The target is the DNA sulfur modification protein DndE from Alteromonadales.

Target sequence: MLPNSFSLNKTTEDRLKLLKLRTGVAPNVSARLAFFKSIHSGFKATNWGDYVIDGGLRLDKLTWLGSNQLVIETVLKSYYPRIESVTEMQRVWAMHVEHGSASFHNRYDLGDFVSEILK

Starting nanobody, numbered sequentially along the chain: QVKLEESGGGLVQAGGSLRLSCAASGRTSSIILTGWFRQTPGKERELVAAIIRRIGFTHYADSVKGRFTISRDNAKSTVYLQMNSLKPEDTAVYYCAAFLLSDLRLYWGPGTQVTVSS

Folding the sequences together gives this model.
């Protein structure tokens, strides 16, 4: 299970804030898109014990996950069946968001971003 | 954006087995996850099993662990649910559902009836 409120690492948070300046897409929306883009690619996180959650944007679970909460938590349980800690679950979620957002460019306009997601 | 069609439902005696199939057509490469849900009259639809299209990882409801197995054949865009050691409480309409990257929505099949007689 993911915790009731949580954050990204600072690098990912800054990336999504910069994306918002160009596209108008809020970080909670682009984080969900990045998460699923990461899952779709087949990426699986490793070494989450060393991963630091140091972003300042703390949002509740409903805000991060939206209507996709069942799917996101089912995916995480499927990928990480041995994770029992909410802290570790937050880490792997954030690692997927970081991985999936690596292709997001701060030079995109909204049309470029939509095209990237739909390809 | 996808169409899903279940098959393999029917009547079976307790202790028996059935294999459900879910064939997908349309934007199948956008599928992230396919799952089986079931519903009995007067109750909410419950997740039974799920499989991640790309990497094949699975999730099961506690009530079916060890008895049901979900699998996929990506070349055929088909997902299977092997149901063993069936119990009368497994009687339900079983729905296939697929979650797509392209729009972050679940798409549902029409459902197939499974009836387990004692």
């Amino acid at each position: 299970m993911l915790p009731n409120s949580f954050s990204l690492n600072k690098t990912t948070e800054d990336r999504l804030k910069l994306l918002k300046l160009r596209t108008g897409v809020a970080p909670n929306v682009s984080a969900r898109l990045a998460f699923f883009k990461s899952i779709h690619s087949g990426f699986k996180a490793t070494n989450w014990g060393d991963y630091v959650i140091d972003g300042g944007l703390r949002l509740d679970k409903l805000t991060w996950l939206g209507s996709n909460q069942l799917v996101i938590e089912t995916v995480l349980k499927s990928y990480y069946p041995r994770i029992e800690s909410v802290t570790e679950m937050q880490r792997v979620w954030a690692m997927h968001v970081e991985h999936g957002s690596a292709s997001f460019h701060n030079r995109y306009d909204l049309g470029d971003f939509v095209s990237e997601i739909l390809k | 954006q996808v169409k899903l069609e279940e098959s393999g439902g029917g009547l079976v005696q307790a202790g028996g087995s059935l294999r459900l199939s879910c064939a997908a057509s349309g934007r199948t490469s956008s599928i992230i996850l396919t799952g089986w849900f079931r519903q009995t009259p007067g109750k909410e639809r419950e997740l039974v099993a799920a499989i991640i299209r790309r990497i094949g990882f699975t999730h099961y409801a506690d009530s079916v662990k060890g008895r049901f197995t979900i699998s996929r054949d990506n070349a055929k865009s088909t997902v299977y649910l092997q149901m063993n050691s069936l119990k009368p409480e497994d009687t339900a309409v079983y729905y296939c559902a697929a979650f797509l990257l392209s729009d972050l929505r679940l798409y549902w099949g029409p459902g197939t009836q499974v009836t387990v007689s004692s």

All structures and binding effects here are model predictions, so experiments might show something different.

The first mutant is R54Y, and its predicted effect is strongly negative. In the starting nanobody, which serves as the template, R54 of CDR2 lies against the target's S41 and hydrogen bonds to its backbone. The mutant cannot be placed reliably on the target, perhaps because a rigid ring cannot reach that backbone as the flexible arginine does.

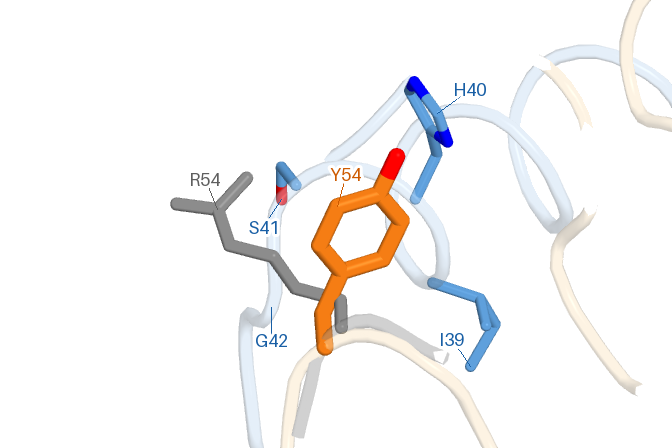
R54Y near target I39, H40, S41 and G42, with the old side chain in gray, the new one in orange and the target's residues in blue. Only one of the repeated predictions is pictured each time, with dashes for its possible hydrogen bonds; the text follows the consensus of the predictions, so the two can differ.

With R54G, predicted binding is also greatly reduced. Glycine has no side chain to rest on the target's S41 or bond to its backbone, and the model settles on no clear binding mode. Since removing the side chain is costly too, the bulk of tyrosine is unlikely to be the whole problem at this position.

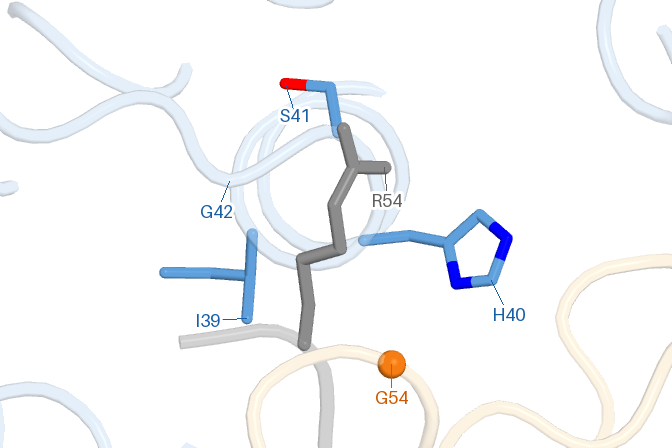
R54G with target I39, H40, S41 and G42.

I52Y, also in CDR2, has a large negative predicted effect. The template's I52 sits against target V75, S78 and Y79, a mostly nonpolar patch of helix. Tyrosine is considerably longer and may simply not fit there, although the mutant's placement is too uncertain to show a clash.

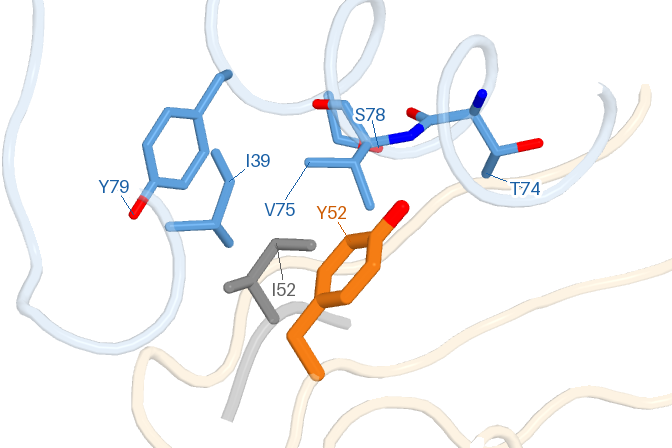
R54Y's neighbor position is shown as I52Y, with target I39, T74, V75, S78 and Y79.

Predicted binding is sharply reduced by R54E, which yields no dependable complex. Glutamate reverses the charge and cannot donate a hydrogen bond to a backbone carbonyl. Taken together, the substitutions at position 54 suggest that the backbone around target S41 favors a long, positively charged donor.

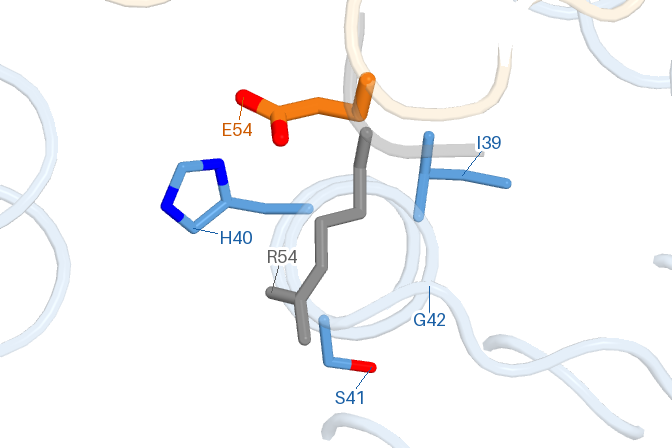
R54E beside target I39, H40, S41 and G42.

In CDR3, F99Q has a strongly negative predicted effect. The ring of the binder's F99 touches target F36, N68 and V71, giving two hydrophobic side chains a nonpolar partner. Glutamine puts a polar amide in its place, which probably suits that surface poorly, and the model no longer finds a convincing arrangement.

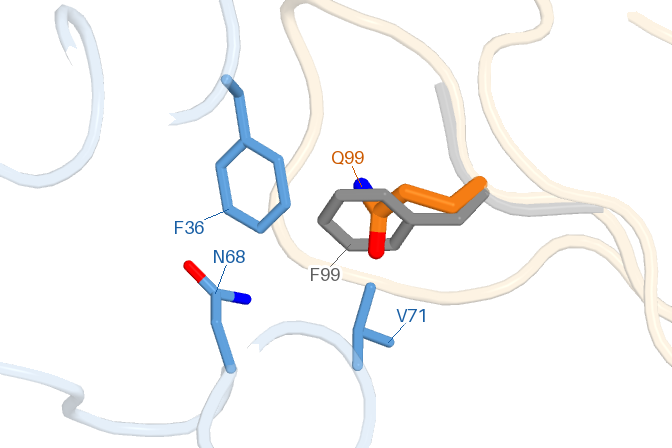
F99Q laid onto the template's pose, with target F36, N68 and V71.

F99S likewise leaves predicted binding much reduced and the orientation of the nanobody unresolved. Serine is polar and far too short to span the space between target F36 and V71. Both substitutions remove a broad hydrophobic face, which is the likeliest shared cause.

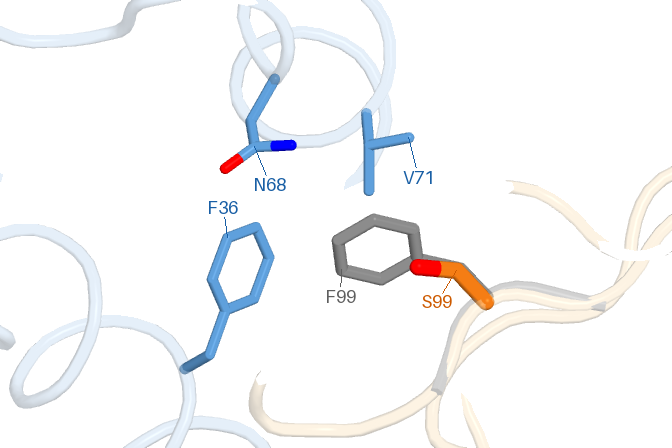
F99S superimposed on the template's pose, with target F36, N68 and V71.

For F57P, the predicted effect is large and negative. The template's F57, in CDR2, contacts target K44, S78 and Y79. Proline removes the aromatic ring, but it also restricts the backbone and takes away its NH group. With no trustworthy structure for the mutant, this result alone cannot separate the loss of the ring from a distortion of the loop.

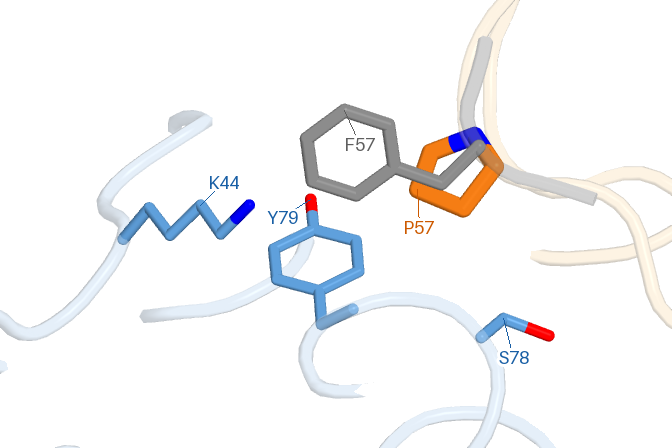
F57P next to target K44, S78 and Y79.

The CDR1 substitution I32F greatly reduces predicted binding. The binder's I32 rests against target F36, and phenylalanine might seem a natural partner for that ring, yet the model cannot dock the mutant with any certainty. Both side chains are hydrophobic, so the difficulty presumably lies in size or shape.

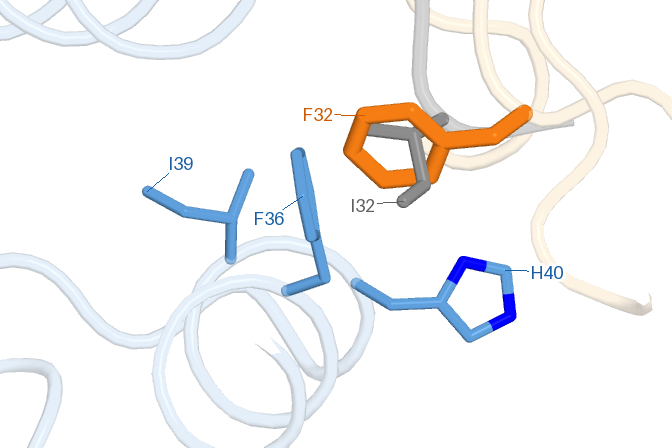
I32F with target F36, I39 and H40.

T58L has a strongly negative predicted effect, with no well-defined complex. The binder's T58, in CDR2, only grazes target S78, so its contacts do not explain the result. Threonine favors extended strands, and replacing it might disturb the stretch that presents the neighboring F57 and H59.

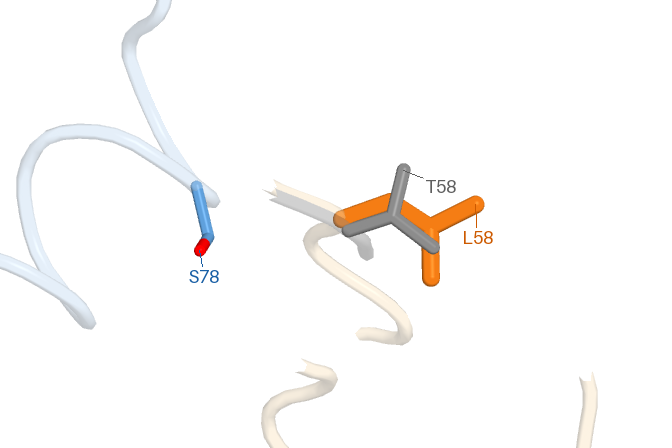
T58L laid onto the template's pose, with target S78.

Predicted binding is much reduced for I55Y as well. In the template, I55 of CDR2 leans on target Y79. The mutant's position on the target is uncertain, and nothing indicates that the two tyrosines stack. A compact aliphatic side chain may fit beside Y79 more easily than a long ring with a hydroxyl at its tip.

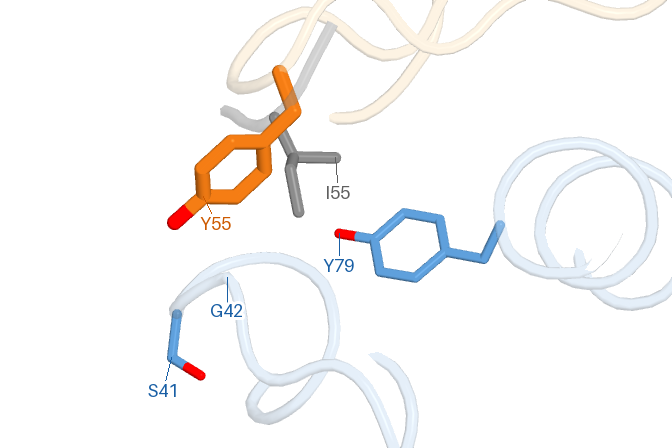
I55Y near target S41, G42 and Y79.

With L33W in CDR1, predicted binding is greatly improved. The binder's L33 hardly reaches target T74 and V75, whereas W33 lies against V71 and V75 and hydrogen bonds to T74. Tryptophan appears to fill an underused space, covering the valines with its ring while offering its NH to the threonine.

The rest of the interface adjusts too. Binder I32 gains contact with target I39, and binder L104 with target R32. Binder S29 loses its backbone hydrogen bond to target H40, and binder I52 no longer touches target S78. The gains evidently outweigh these losses, and L33W becomes the template.

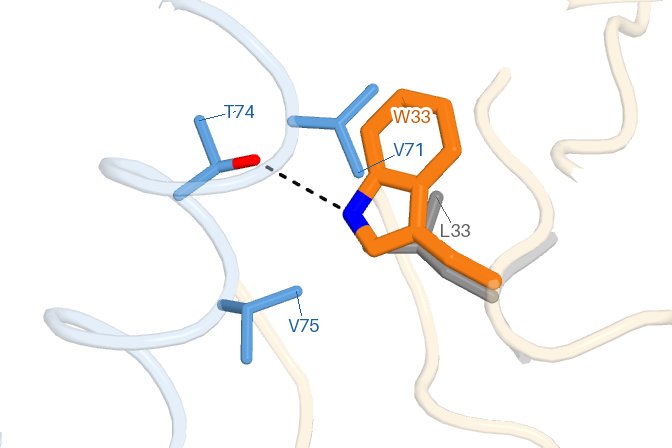
L33W with target V71, T74 and V75.

On this new template, H59Q has a large negative predicted effect. H59, in CDR2, lies against target T74 and K77. Glutamine can form similar hydrogen bonds, but it is more flexible and has no flat ring. The mutant gives no reliable binding mode, which suggests that the shape of histidine matters here more than polarity alone.

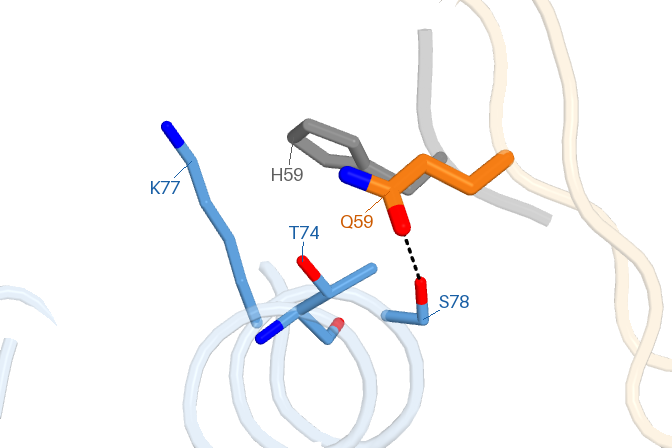
H59Q beside target T74, K77 and S78.

I52V improves predicted binding. Valine keeps the contacts that isoleucine makes with target V75 and Y79, while elsewhere binder L106 loses touch with target V71, so the contacts offer no clear reason for the gain. Set beside I52Y, the result suggests a tight space in which a slightly smaller branched side chain sits more comfortably. The template is now L33W+I52V.

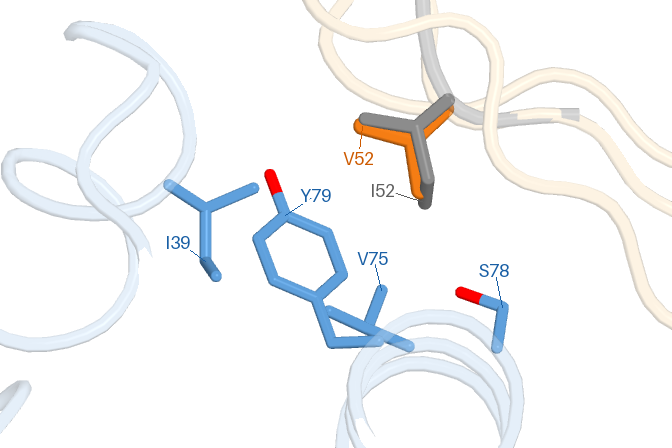
I52V with target I39, V75, S78 and Y79.

H59Q is tested again, this time with V52 present, and predicted binding is once more greatly reduced. The histidine still touches target T74 and K77 in the template, and the glutamine mutant again cannot be placed with confidence. Trimming position 52 does not appear to relax the need for that ring.

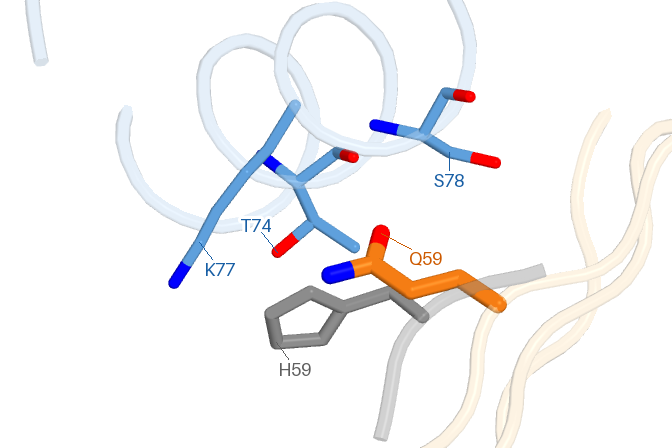
H59Q in the L33W+I52V background, with target T74, K77 and S78.

The predicted effect of L101F, in CDR3, is negative. Phenylalanine retains the leucine's contacts with target F36 and H40 and also reaches target K37, and binder L106 regains contact with target V71. However, binder W33 now only rests against target T74, without the hydrogen bond. The larger ring may shift the nanobody enough to trade a well-placed polar interaction for less useful surface contact.

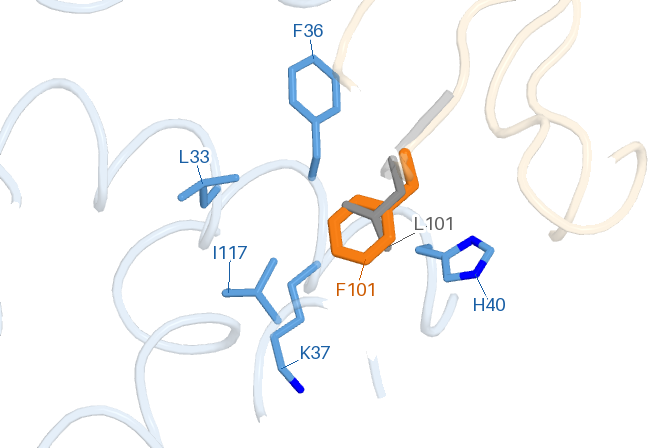
L101F among target L33, F36, K37, H40 and I117.

L104I, also in CDR3, sharply reduces predicted binding. The template's L104 nestles against target R32, L33 and F36, and its backbone hydrogen bonds to target N68. Isoleucine has the same size and similar hydrophobicity, but it branches closer to the backbone. No credible complex emerges, pointing to a site that is sensitive to side-chain shape.

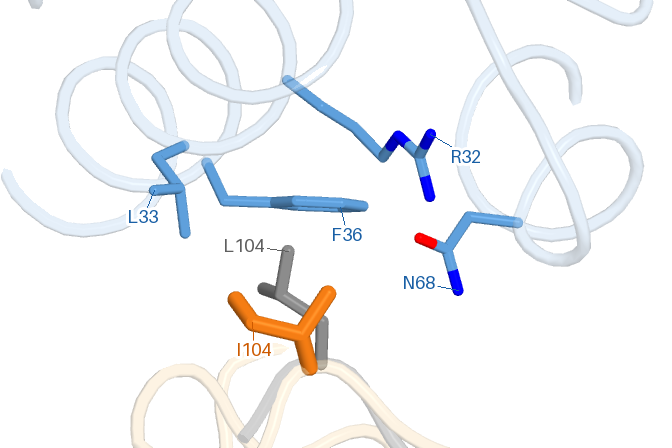
L104I with target R32, L33, F36 and N68.

For L104V, the predicted effect is again strongly negative, and the binding mode is undetermined. Valine shares the early branch of isoleucine and is shorter. Neither reproduces the forked tip of leucine, which is probably what fits against target R32, L33 and F36.

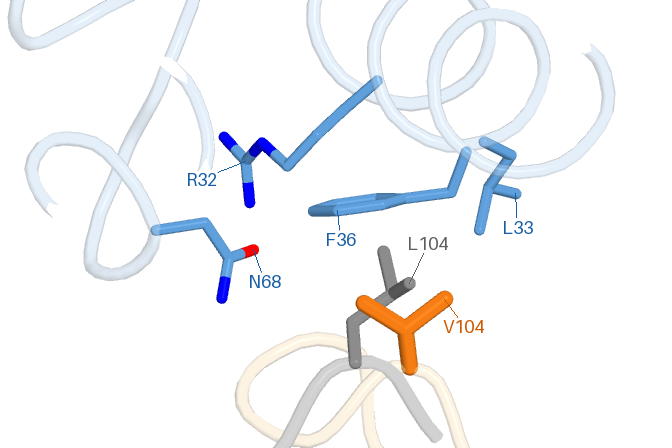
L104V near target R32, L33, F36 and N68.

F57A has a positive predicted effect. Alanine gives up the contact with target K44 but still touches S78 and Y79, and binder I55 gains a contact with target G42. The aromatic ring is therefore dispensable, and removing it may let CDR2 settle closer to the target. By inference, the trouble with F57P comes from what proline does to the backbone. F57A is carried forward, making the template L33W+I52V+F57A.

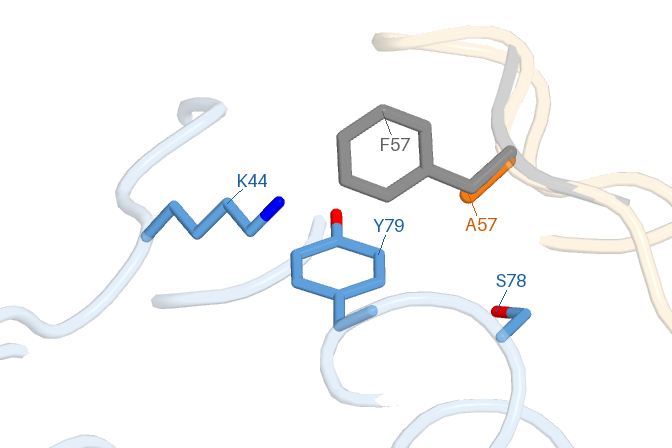
F57A with target K44, S78 and Y79.

With L104P, predicted binding is greatly reduced. Proline keeps the contact with target F36 and the backbone hydrogen bond to target N68, but it loses target R32 and L33, and binder I32 loses target I39. The hydrogen bond is evidently not enough by itself. As with isoleucine and valine, the likely shortcoming is a side chain that cannot fill the site as leucine does.

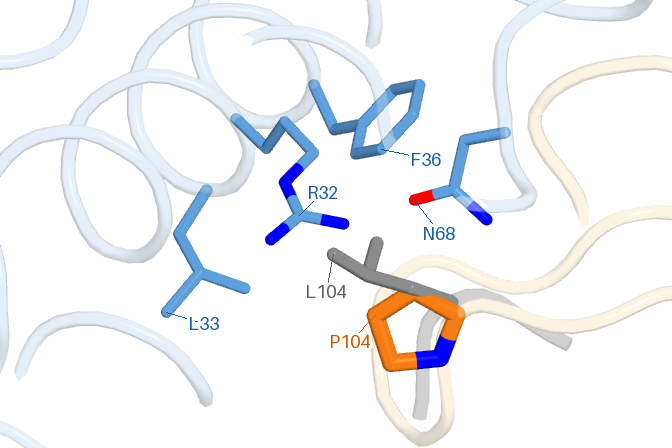
L104P beside target R32, L33, F36 and N68.

The best design overall is L33W+I52V+F57A, which has a confidently modelled interface and greatly improved predicted binding relative to the starting nanobody.

Final sequence: QVKLEESGGGLVQAGGSLRLSCAASGRTSSIIWTGWFRQTPGKERELVAAIVRRIGATHYADSVKGRFTISRDNAKSTVYLQMNSLKPEDTAVYYCAAFLLSDLRLYWGPGTQVTVSS

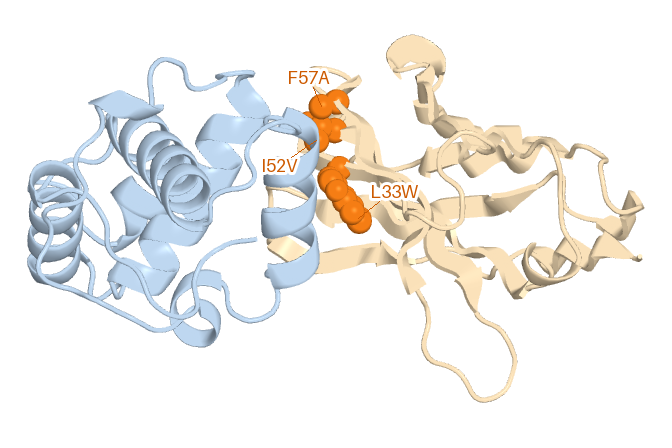
The whole final complex, with the target in pale blue, the binder in pale orange and the side chains that differ from the start as orange spheres.

Against DndE, the predictions favor a binder that covers two largely helical surfaces with closely fitted, mostly hydrophobic side chains. On the target helix running from L70 to Y79, the largest gain comes from tryptophan at binder position 33, which covers V71 and V75 and hydrogen bonds to T74. Binder H59 supplies a ring against target T74 and K77, and the framework residues F37 and L47, not varied here, touch target L70 and T74. Near target Y79, compact side chains are preferred, with valine at binder position 52, isoleucine at 55 and alanine at 57.

The other surface centers on target F36, which is surrounded by binder I32, F99, L101 and L104. The predictions favor a hydrophobic ring at 99 and aliphatic side chains at the others, with leucine in particular at 104 to reach target R32 and L33. The polar anchors to keep are the backbone hydrogen bond from binder L104 to target N68 and the arginine at binder position 54, which in the final design bonds to the backbone of target H40 and S41.

The predictions argue against aromatic residues at binder positions 32, 52, 55 and 101, polar residues at 99, and proline at 57 or 104. They also disfavor replacing R54 or T58, and even the mild-looking substitutions H59Q and L104I. Added bulk helps only at position 33, where the original side chain falls short of the target and the new one brings both nonpolar contact and a hydrogen bond.